The surface this binder covers is a mostly hydrophobic strip on an ArsR/SmtB family transcription factor from Lactobacillaceae. Leucines and isoleucines line one target helix, and beside it lie the end of another helix and short loops carrying serine and histidine. Every structure and binding effect here is computed, and none has been measured.

The target: MEILDLLIQAPKSVEEISKELKISVANTSRHLQVLRDSHLVKTERDGNRIIYSLSSPLITKLIQLLTDIKAKTSFLK

The starting design, a 72-residue minibinder: SPAEEARMKRIIYYIVEKLGEKNPDIDPDALLDTLLEILEEYGGGAEDVIYDIAKGFLTPDDLAEIYRKADQ

Backbone model:
Amino acid sequence: MEILDLLIQAPKSVEEISKELKISVANTSRHLQVLRDSHLVKTERDGNRIIYSLSSPLITKLIQLLTDIKAKTSFLK
Amino acid sequence: SPAEEARMKRIIYYIVEKLGEKNPDIDPDALLDTLLEILEEYGGGAEDVIYDIAKGFLTPDDLAEIYRKADQ
Repeated sequence: MEILDLLIQAPKSVEEISKELKISVANTSRHLQVLRDSHLVKTERDGNRIIYSLSSPLITKLIQLLTDIKAKTSFLK
Repeated sequence: SPAEEARMKRIIYYIVEKLGEKNPDIDPDALLDTLLEILEEYGGGAEDVIYDIAKGFLTPDDLAEIYRKADQ
């Protein structure tokens, strides 16, 4: 969910997400692949970088509704 | 198919119900409306999207119960 919260703000590269969350590029890329396989994010090439964004405005709305829940119910993580 | 659509609506309803039980601050009507719109937009792919999001908030036991109830 933390990656999705960042993508609500703006499309971002793997490196930008890695820096903001203070996790490795490798782990960030692994999480993004899971999200892409789940159709939650999409990609666009910007020069030699891959830019991730949420796949639909409906996904954005859903994540915003669930962000409050995730903060309060993450005890099972 | 009408039967599969009805099944997905039951799954969505039970997801919203379970999330509301676990988090009283949720807006269940807004969540329900949003999930129903995703069902319409994604069609056959909607189940994968909804399930993968639900996995982030519900336990495997919750999800198994929801699917059992939806399948009757």

At the start, the binder's second helix lies along target Leu58, Lys61, Leu62 and Leu65, while its third reaches target Ser38, Leu40 and Leu66. Each mutant is built on and compared with the working design, the best one so far.

## Mutant 1: positions 23, 38 and 41

For Asn23→Ser, Ile38→Val and Glu41→Arg together, the predicted verdict is detrimental. In the starting design, loop residue Asn23 touches target Ile69, Ile38 rests against target Leu58 and Leu62, and Glu41 hydrogen bonds to target Ser56. The mutant cannot be placed reliably on the target, so its contacts are unknown. Trimming a hydrophobic side chain or reversing a charge could each be costly.

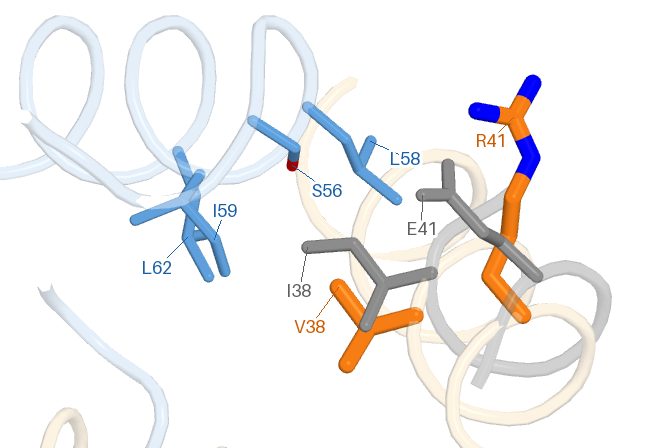
Ile38→Val and Glu41→Arg near target Ser56, Leu58, Ile59 and Leu62, with old side chains gray, new ones orange and target residues blue. The close-ups each come from a single predicted structure, whose polar contacts are dashed; the text goes by what most predictions agree on, which may be fewer bonds.

## Mutant 2: positions 11, 56 and 59

Under Ile11→Val, Gly56→Asp and Thr59→Ser, predicted binding is essentially unaffected. Binder positions 11 and 59 make no lasting contact with the target before or after. Position 56, in the third helix, goes from grazing target Lys70 to grazing Met1. The edits probably sit too far out to matter, and they are dropped.

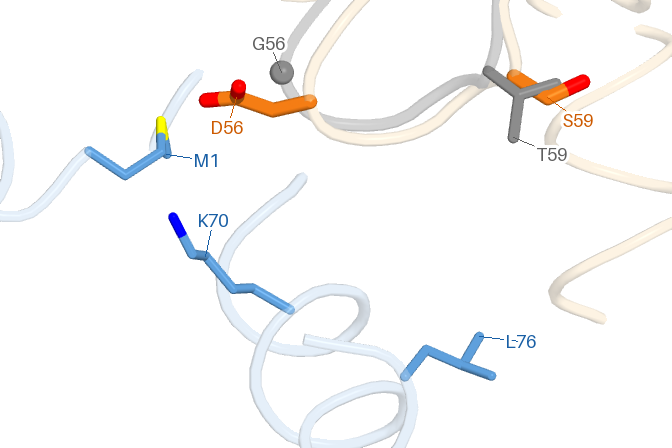
Gly56→Asp and Thr59→Ser, with target Met1, Lys70 and Leu76.

## Mutant 3: positions 14 and 49

With Tyr14→Asn and Val49→Ala, the predicted strength of binding grows greatly. Position 14, in the first helix, stays clear of the target. In the third helix, Val49 only skims the target, whereas Ala49 rests on target Leu40 and forms a backbone-to-backbone hydrogen bond with Ser38. Binder Asp48 also gains contact with target Ser38, and binder Ile53 with target Ile59.

A smaller side chain may let the helix settle closer, although the edits are not tested separately. Both enter the working design.

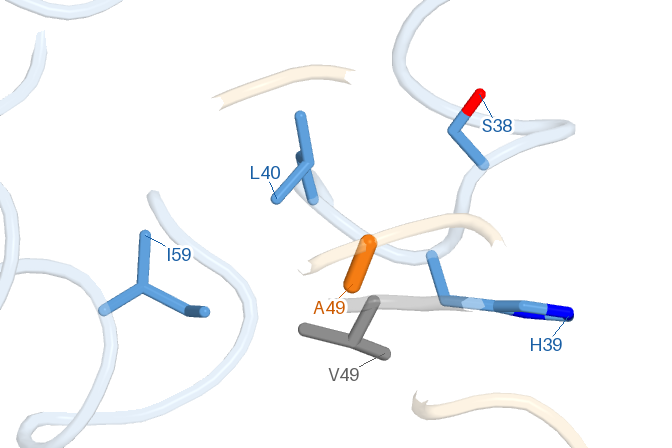
Val49→Ala beside target Ser38, His39, Leu40 and Ile59.

## Mutant 4: positions 38, 48 and 53

The computed verdict on Ile38→His, Asp48→Leu and Ile53→Trp is strongly detrimental. No dependable arrangement of the complex emerges. In the working design, Asp48 touches target Ser38, and both isoleucines meet target Leu62, with Ile53 also reaching Leu40 and Ile59. A polar histidine or a bulky tryptophan may fit poorly among these hydrophobic residues.

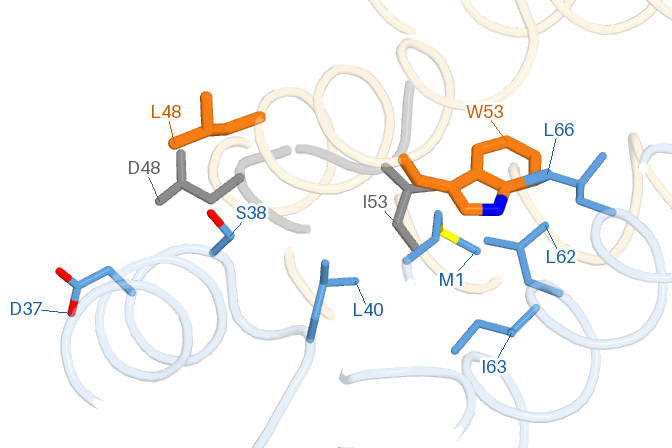
Ile53→Trp and Asp48→Leu, with target residues including Ser38, Leu40 and Leu62.

## Mutant 5: positions 4, 42 and 45

Under Glu4→Ala, Tyr42→Phe and Gly45→Ala, modelled binding is better. Position 4 stays away from the target. At the end of the second helix, Phe42 keeps the ring's contacts with target His39, Ser56 and Ile59 but gives up tyrosine's hydrogen bond to Ser55. Ala45 sits against target His39, which glycine only brushed.

Alanine also favors a helix more than glycine does, which may help, but no single edit can take the credit. All three are carried forward.

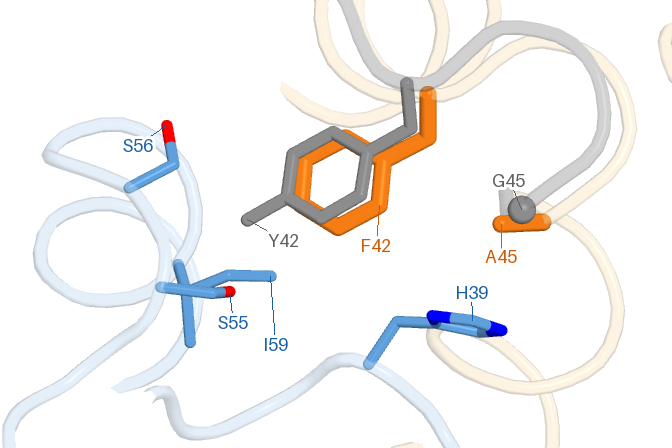
Tyr42→Phe and Gly45→Ala beside target His39, Ser55, Ser56 and Ile59.

## Mutant 6: position 52

For the Asp52→Tyr mutant, the expected strength of binding grows. Asp52, in the third helix, hydrogen bonds to target Ser38. Tyrosine loses that bond but spreads across target Val34, Leu35, Ser38 and Leu40. Elsewhere, binder Glu37 gains a salt bridge to target Lys61, and binder Asp48 eases off target Ser38.

This lone edit earns the credit, probably because a ring covers hydrophobic surface that a short, charged side chain cannot. Tyr52 joins the working design.

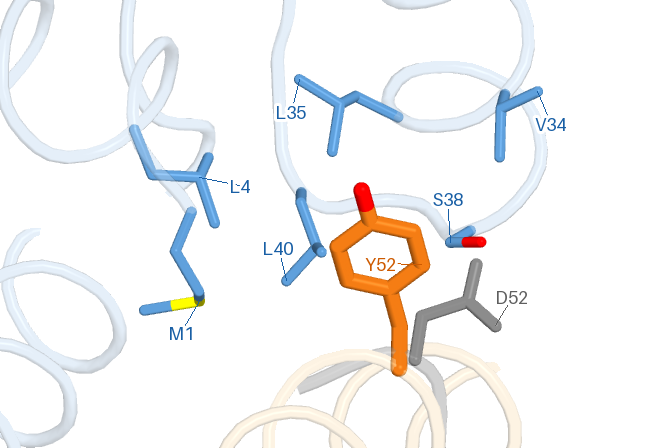
Asp52→Tyr with target Met1, Leu4, Val34, Leu35, Ser38 and Leu40.

## Mutant 7: positions 18, 25 and 34

For Lys18→Arg, Asp25→Gly and Thr34→Val, the predicted verdict is inconsequential. Position 18 remains off the interface, and Gly25 just grazes target Lys72, where Asp25 by now has no stable contact. In the second helix, Val34 meets target Lys61, Leu62 and Leu65, as the similarly shaped threonine does. Binder Leu31 loses target Leu66, and the Glu37 salt bridge goes too. The edits are not kept.

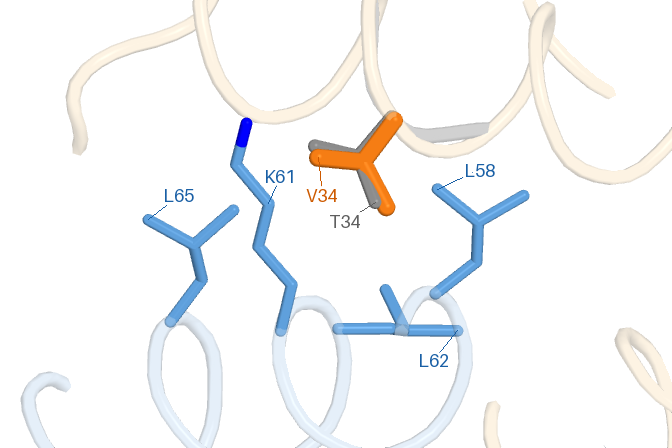
Thr34→Val against target Leu58, Lys61, Leu62 and Leu65.

## Mutant 8: positions 14 and 30

Under Asn14→Tyr and Ala30→Glu, computed binding is about the same. Glu30, in the second helix, keeps alanine's contact with target Leu65 and adds Lys61, while binder Glu37 loses its bridge to that lysine. The restored Tyr14 still misses the target, hinting that position 49 mattered more in mutant 3. The working design stands.

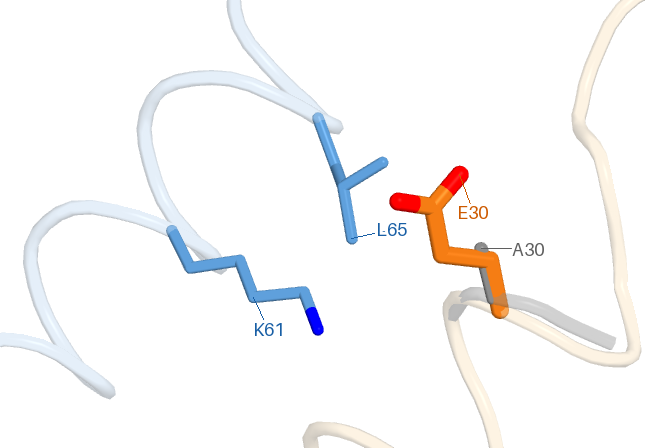
Ala30→Glu beside target Lys61 and Leu65.

## Mutant 9: position 34

With Thr34→Val alone, the predicted strength of binding persists. Valine again touches target Lys61, Leu62 and Leu65, and the Glu37 salt bridge again disappears. Swapping a hydroxyl for a methyl seems to buy nothing here, so threonine stays.

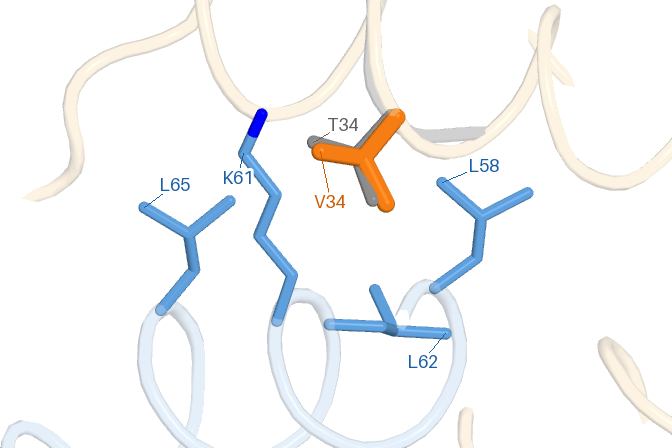
Thr34→Val with target Leu58, Lys61, Leu62 and Leu65.

## Mutant 10: positions 23 and 42

The modelled verdict on Asn23→Trp and Phe42→Tyr is inconsequential. Trp23 keeps target Ile69 and extends to Thr73. Tyr42 recovers its hydrogen bond to target Ser55, while the Glu37 salt bridge is lost. Either ring appears acceptable at position 42, and neither edit is kept.

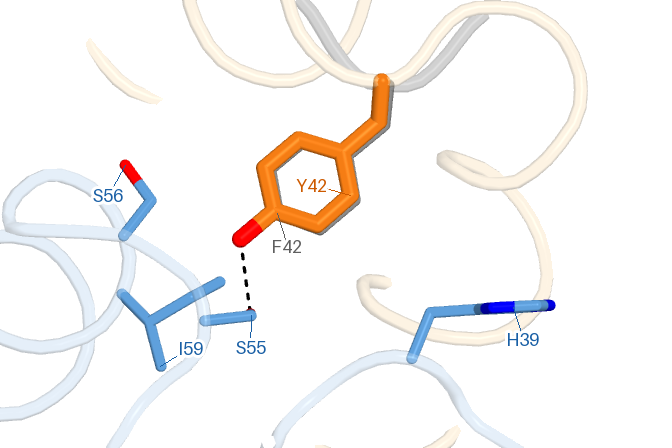
Phe42→Tyr beside target His39, Ser55, Ser56 and Ile59.

## Mutant 11: positions 37, 38 and 48

Under Glu37→Leu, Ile38→Arg and Asp48→Gln, predicted binding is far worse. The mutant finds no trustworthy position on the target. Leucine cannot form Glu37's bridge to target Lys61, but other mutants lose that with little effect, and Asp48 only skims the target. The likelier problem is arginine bringing a charge to where Ile38 meets target Leu58 and Leu62.

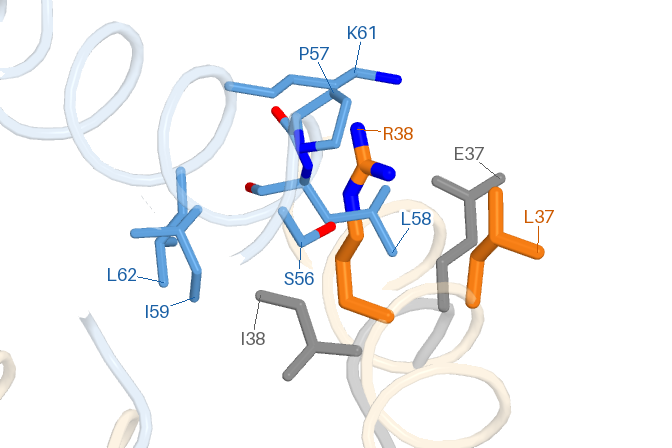
Ile38→Arg and Glu37→Leu, laid onto the earlier design's pose, near target Leu58, Ile59, Lys61 and Leu62.

## Mutant 12: positions 31 and 41

For Leu31→Tyr with Glu41→Ile, the computed strength of binding shrinks sharply. Both sit in the second helix. Tyr31 contacts target Ile69 in place of Leu66, which binder Leu19 now touches. Ile41 keeps target Leu58 but cannot hydrogen bond to Ser56. Binder Ala30 loses target Leu65, and the Glu37 salt bridge breaks. The larger ring may displace the helix, or the lost hydrogen bond may be responsible.

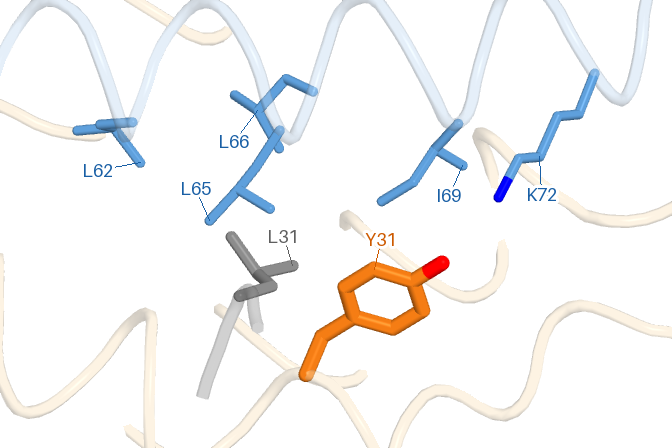
Leu31→Tyr among target Leu62, Leu65, Leu66, Ile69 and Lys72.

## Mutant 13: position 48

The predicted verdict on Asp48→Ser is inconsequential. Where aspartate only brushes the target, serine hydrogen bonds to target His39 and the backbone of Ser38. Binder Gly56 also gains a backbone hydrogen bond to target Lys70. These bonds may simply replace bonds to water, and the edit is left behind.

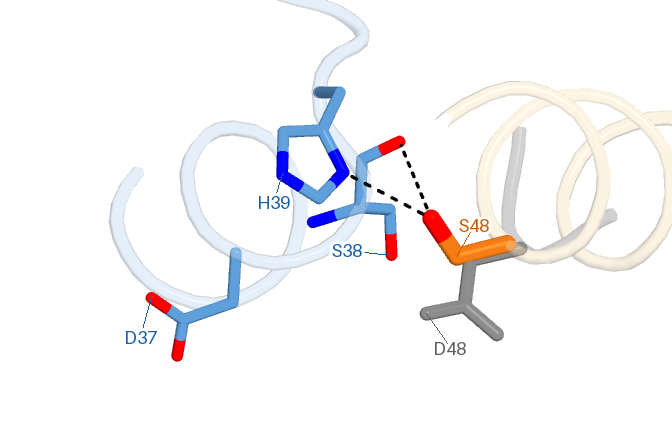
Asp48→Ser beside target Asp37, Ser38 and His39.

## Mutant 14: position 25

Under Asp25→Arg, modelled binding is essentially unaffected. Aspartate in this loop has no steady partner, and arginine merely grazes target Ile69. The position seems too peripheral for its charge to count, so Asp25 remains.

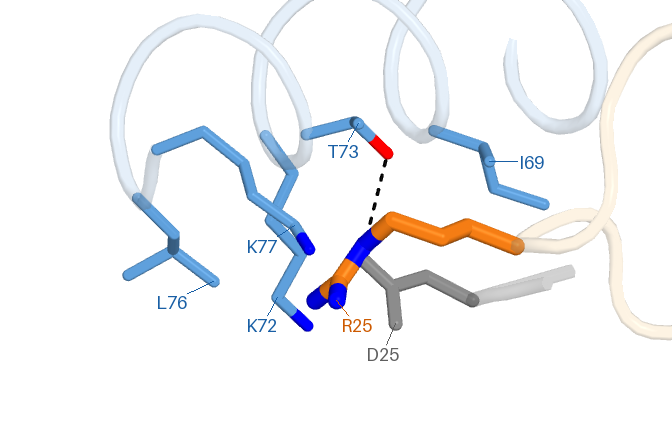
Asp25→Arg near target Ile69, Lys72, Thr73, Leu76 and Lys77.

## Mutant 15: positions 38 and 41

With Ile38→Leu and Glu41→Phe, the expected strength of binding shrinks greatly. Leu38 touches target Ile59 instead of Leu58 and Leu62. Phe41 stays on target Leu58 but loses the hydrogen bond to Ser56, while binder Asp48 regains target Ser38. Both new residues are hydrophobic, so exact shape at position 38, a polar partner at 41, or both may be what is missing.

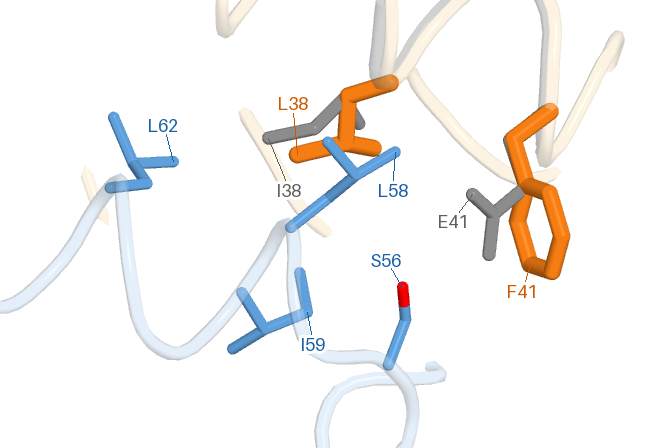
Ile38→Leu and Glu41→Phe with target Ser56, Leu58, Ile59 and Leu62.

## Mutant 16: positions 30, 48 and 52

For Ala30→Met, Asp48→Trp and Tyr52→Asn, the computed verdict is detrimental. Met30 adds target Lys61 to its Leu65 contact, and Trp48 leans on target Ser38. Asn52 hydrogen bonds to Ser38 but abandons target Val34, Leu35 and Leu40. Binder Leu31, Glu37 and Ala49 lose contacts too. Uncovering the hydrophobic patch is a plausible cause, consistent with mutant 6, though the other edits may contribute.

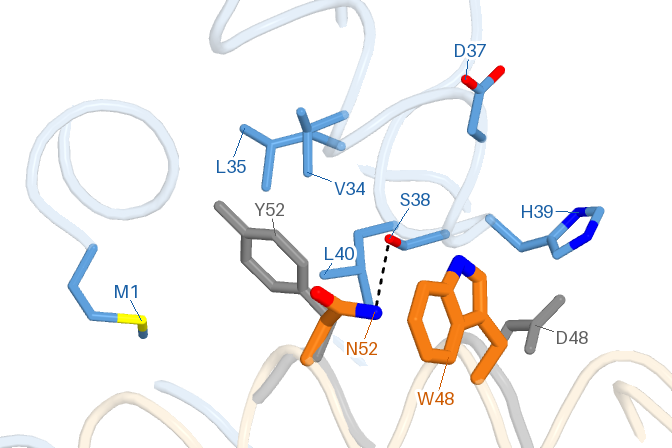
Tyr52→Asn and Asp48→Trp, with target residues including Val34, Leu35, Ser38 and Leu40.

## What the target wants

The best design overall is mutant 6, carrying Glu4→Ala, Tyr14→Asn, Tyr42→Phe, Gly45→Ala, Val49→Ala and Asp52→Tyr. It is predicted to bind far better than the start, with a confidently modelled interface.

Its sequence: SPAAEARMKRIIYNIVEKLGEKNPDIDPDALLDTLLEILEEFGGAAEDAIYYIAKGFLTPDDLAEIYRKADQ

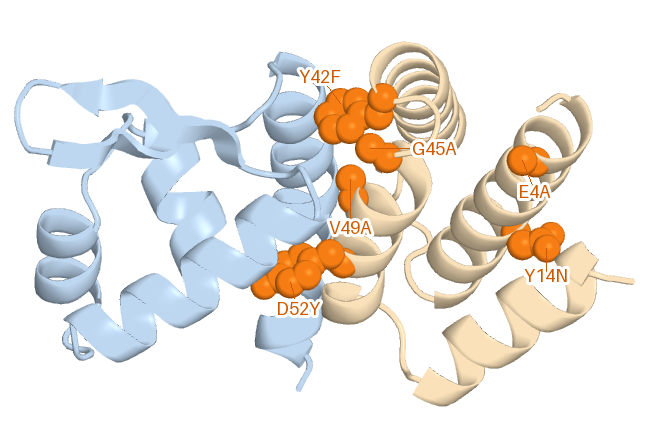
The whole final complex, with the target pale blue, the binder pale orange and side chains that differ from the start as orange spheres.

The predictions favor a hydrophobic center, with binder Leu31, Leu35, Ile38, Ile53 and Phe57 covering target Leu58, Ile59, Leu62 and Leu66. They favor tyrosine at binder position 52, over target Val34, Leu35 and Leu40, which is the only gain traced to a single edit. Small alanines at 45 and 49 appear to suit the close approach to target Ser38, His39 and Leu40. Position 42 takes phenylalanine or tyrosine, and 34 takes threonine or valine.

The predictions also favor keeping binder Ile38, and Glu41 with its hydrogen bond to target Ser56. Every mutant that changes either fares worse, although always with other edits present. Large rings at 31 or 53 and a short polar residue at 52 look best avoided, with the same caveat. Extra polar contacts at the rim, including the salt bridge to target Lys61, make little predicted difference.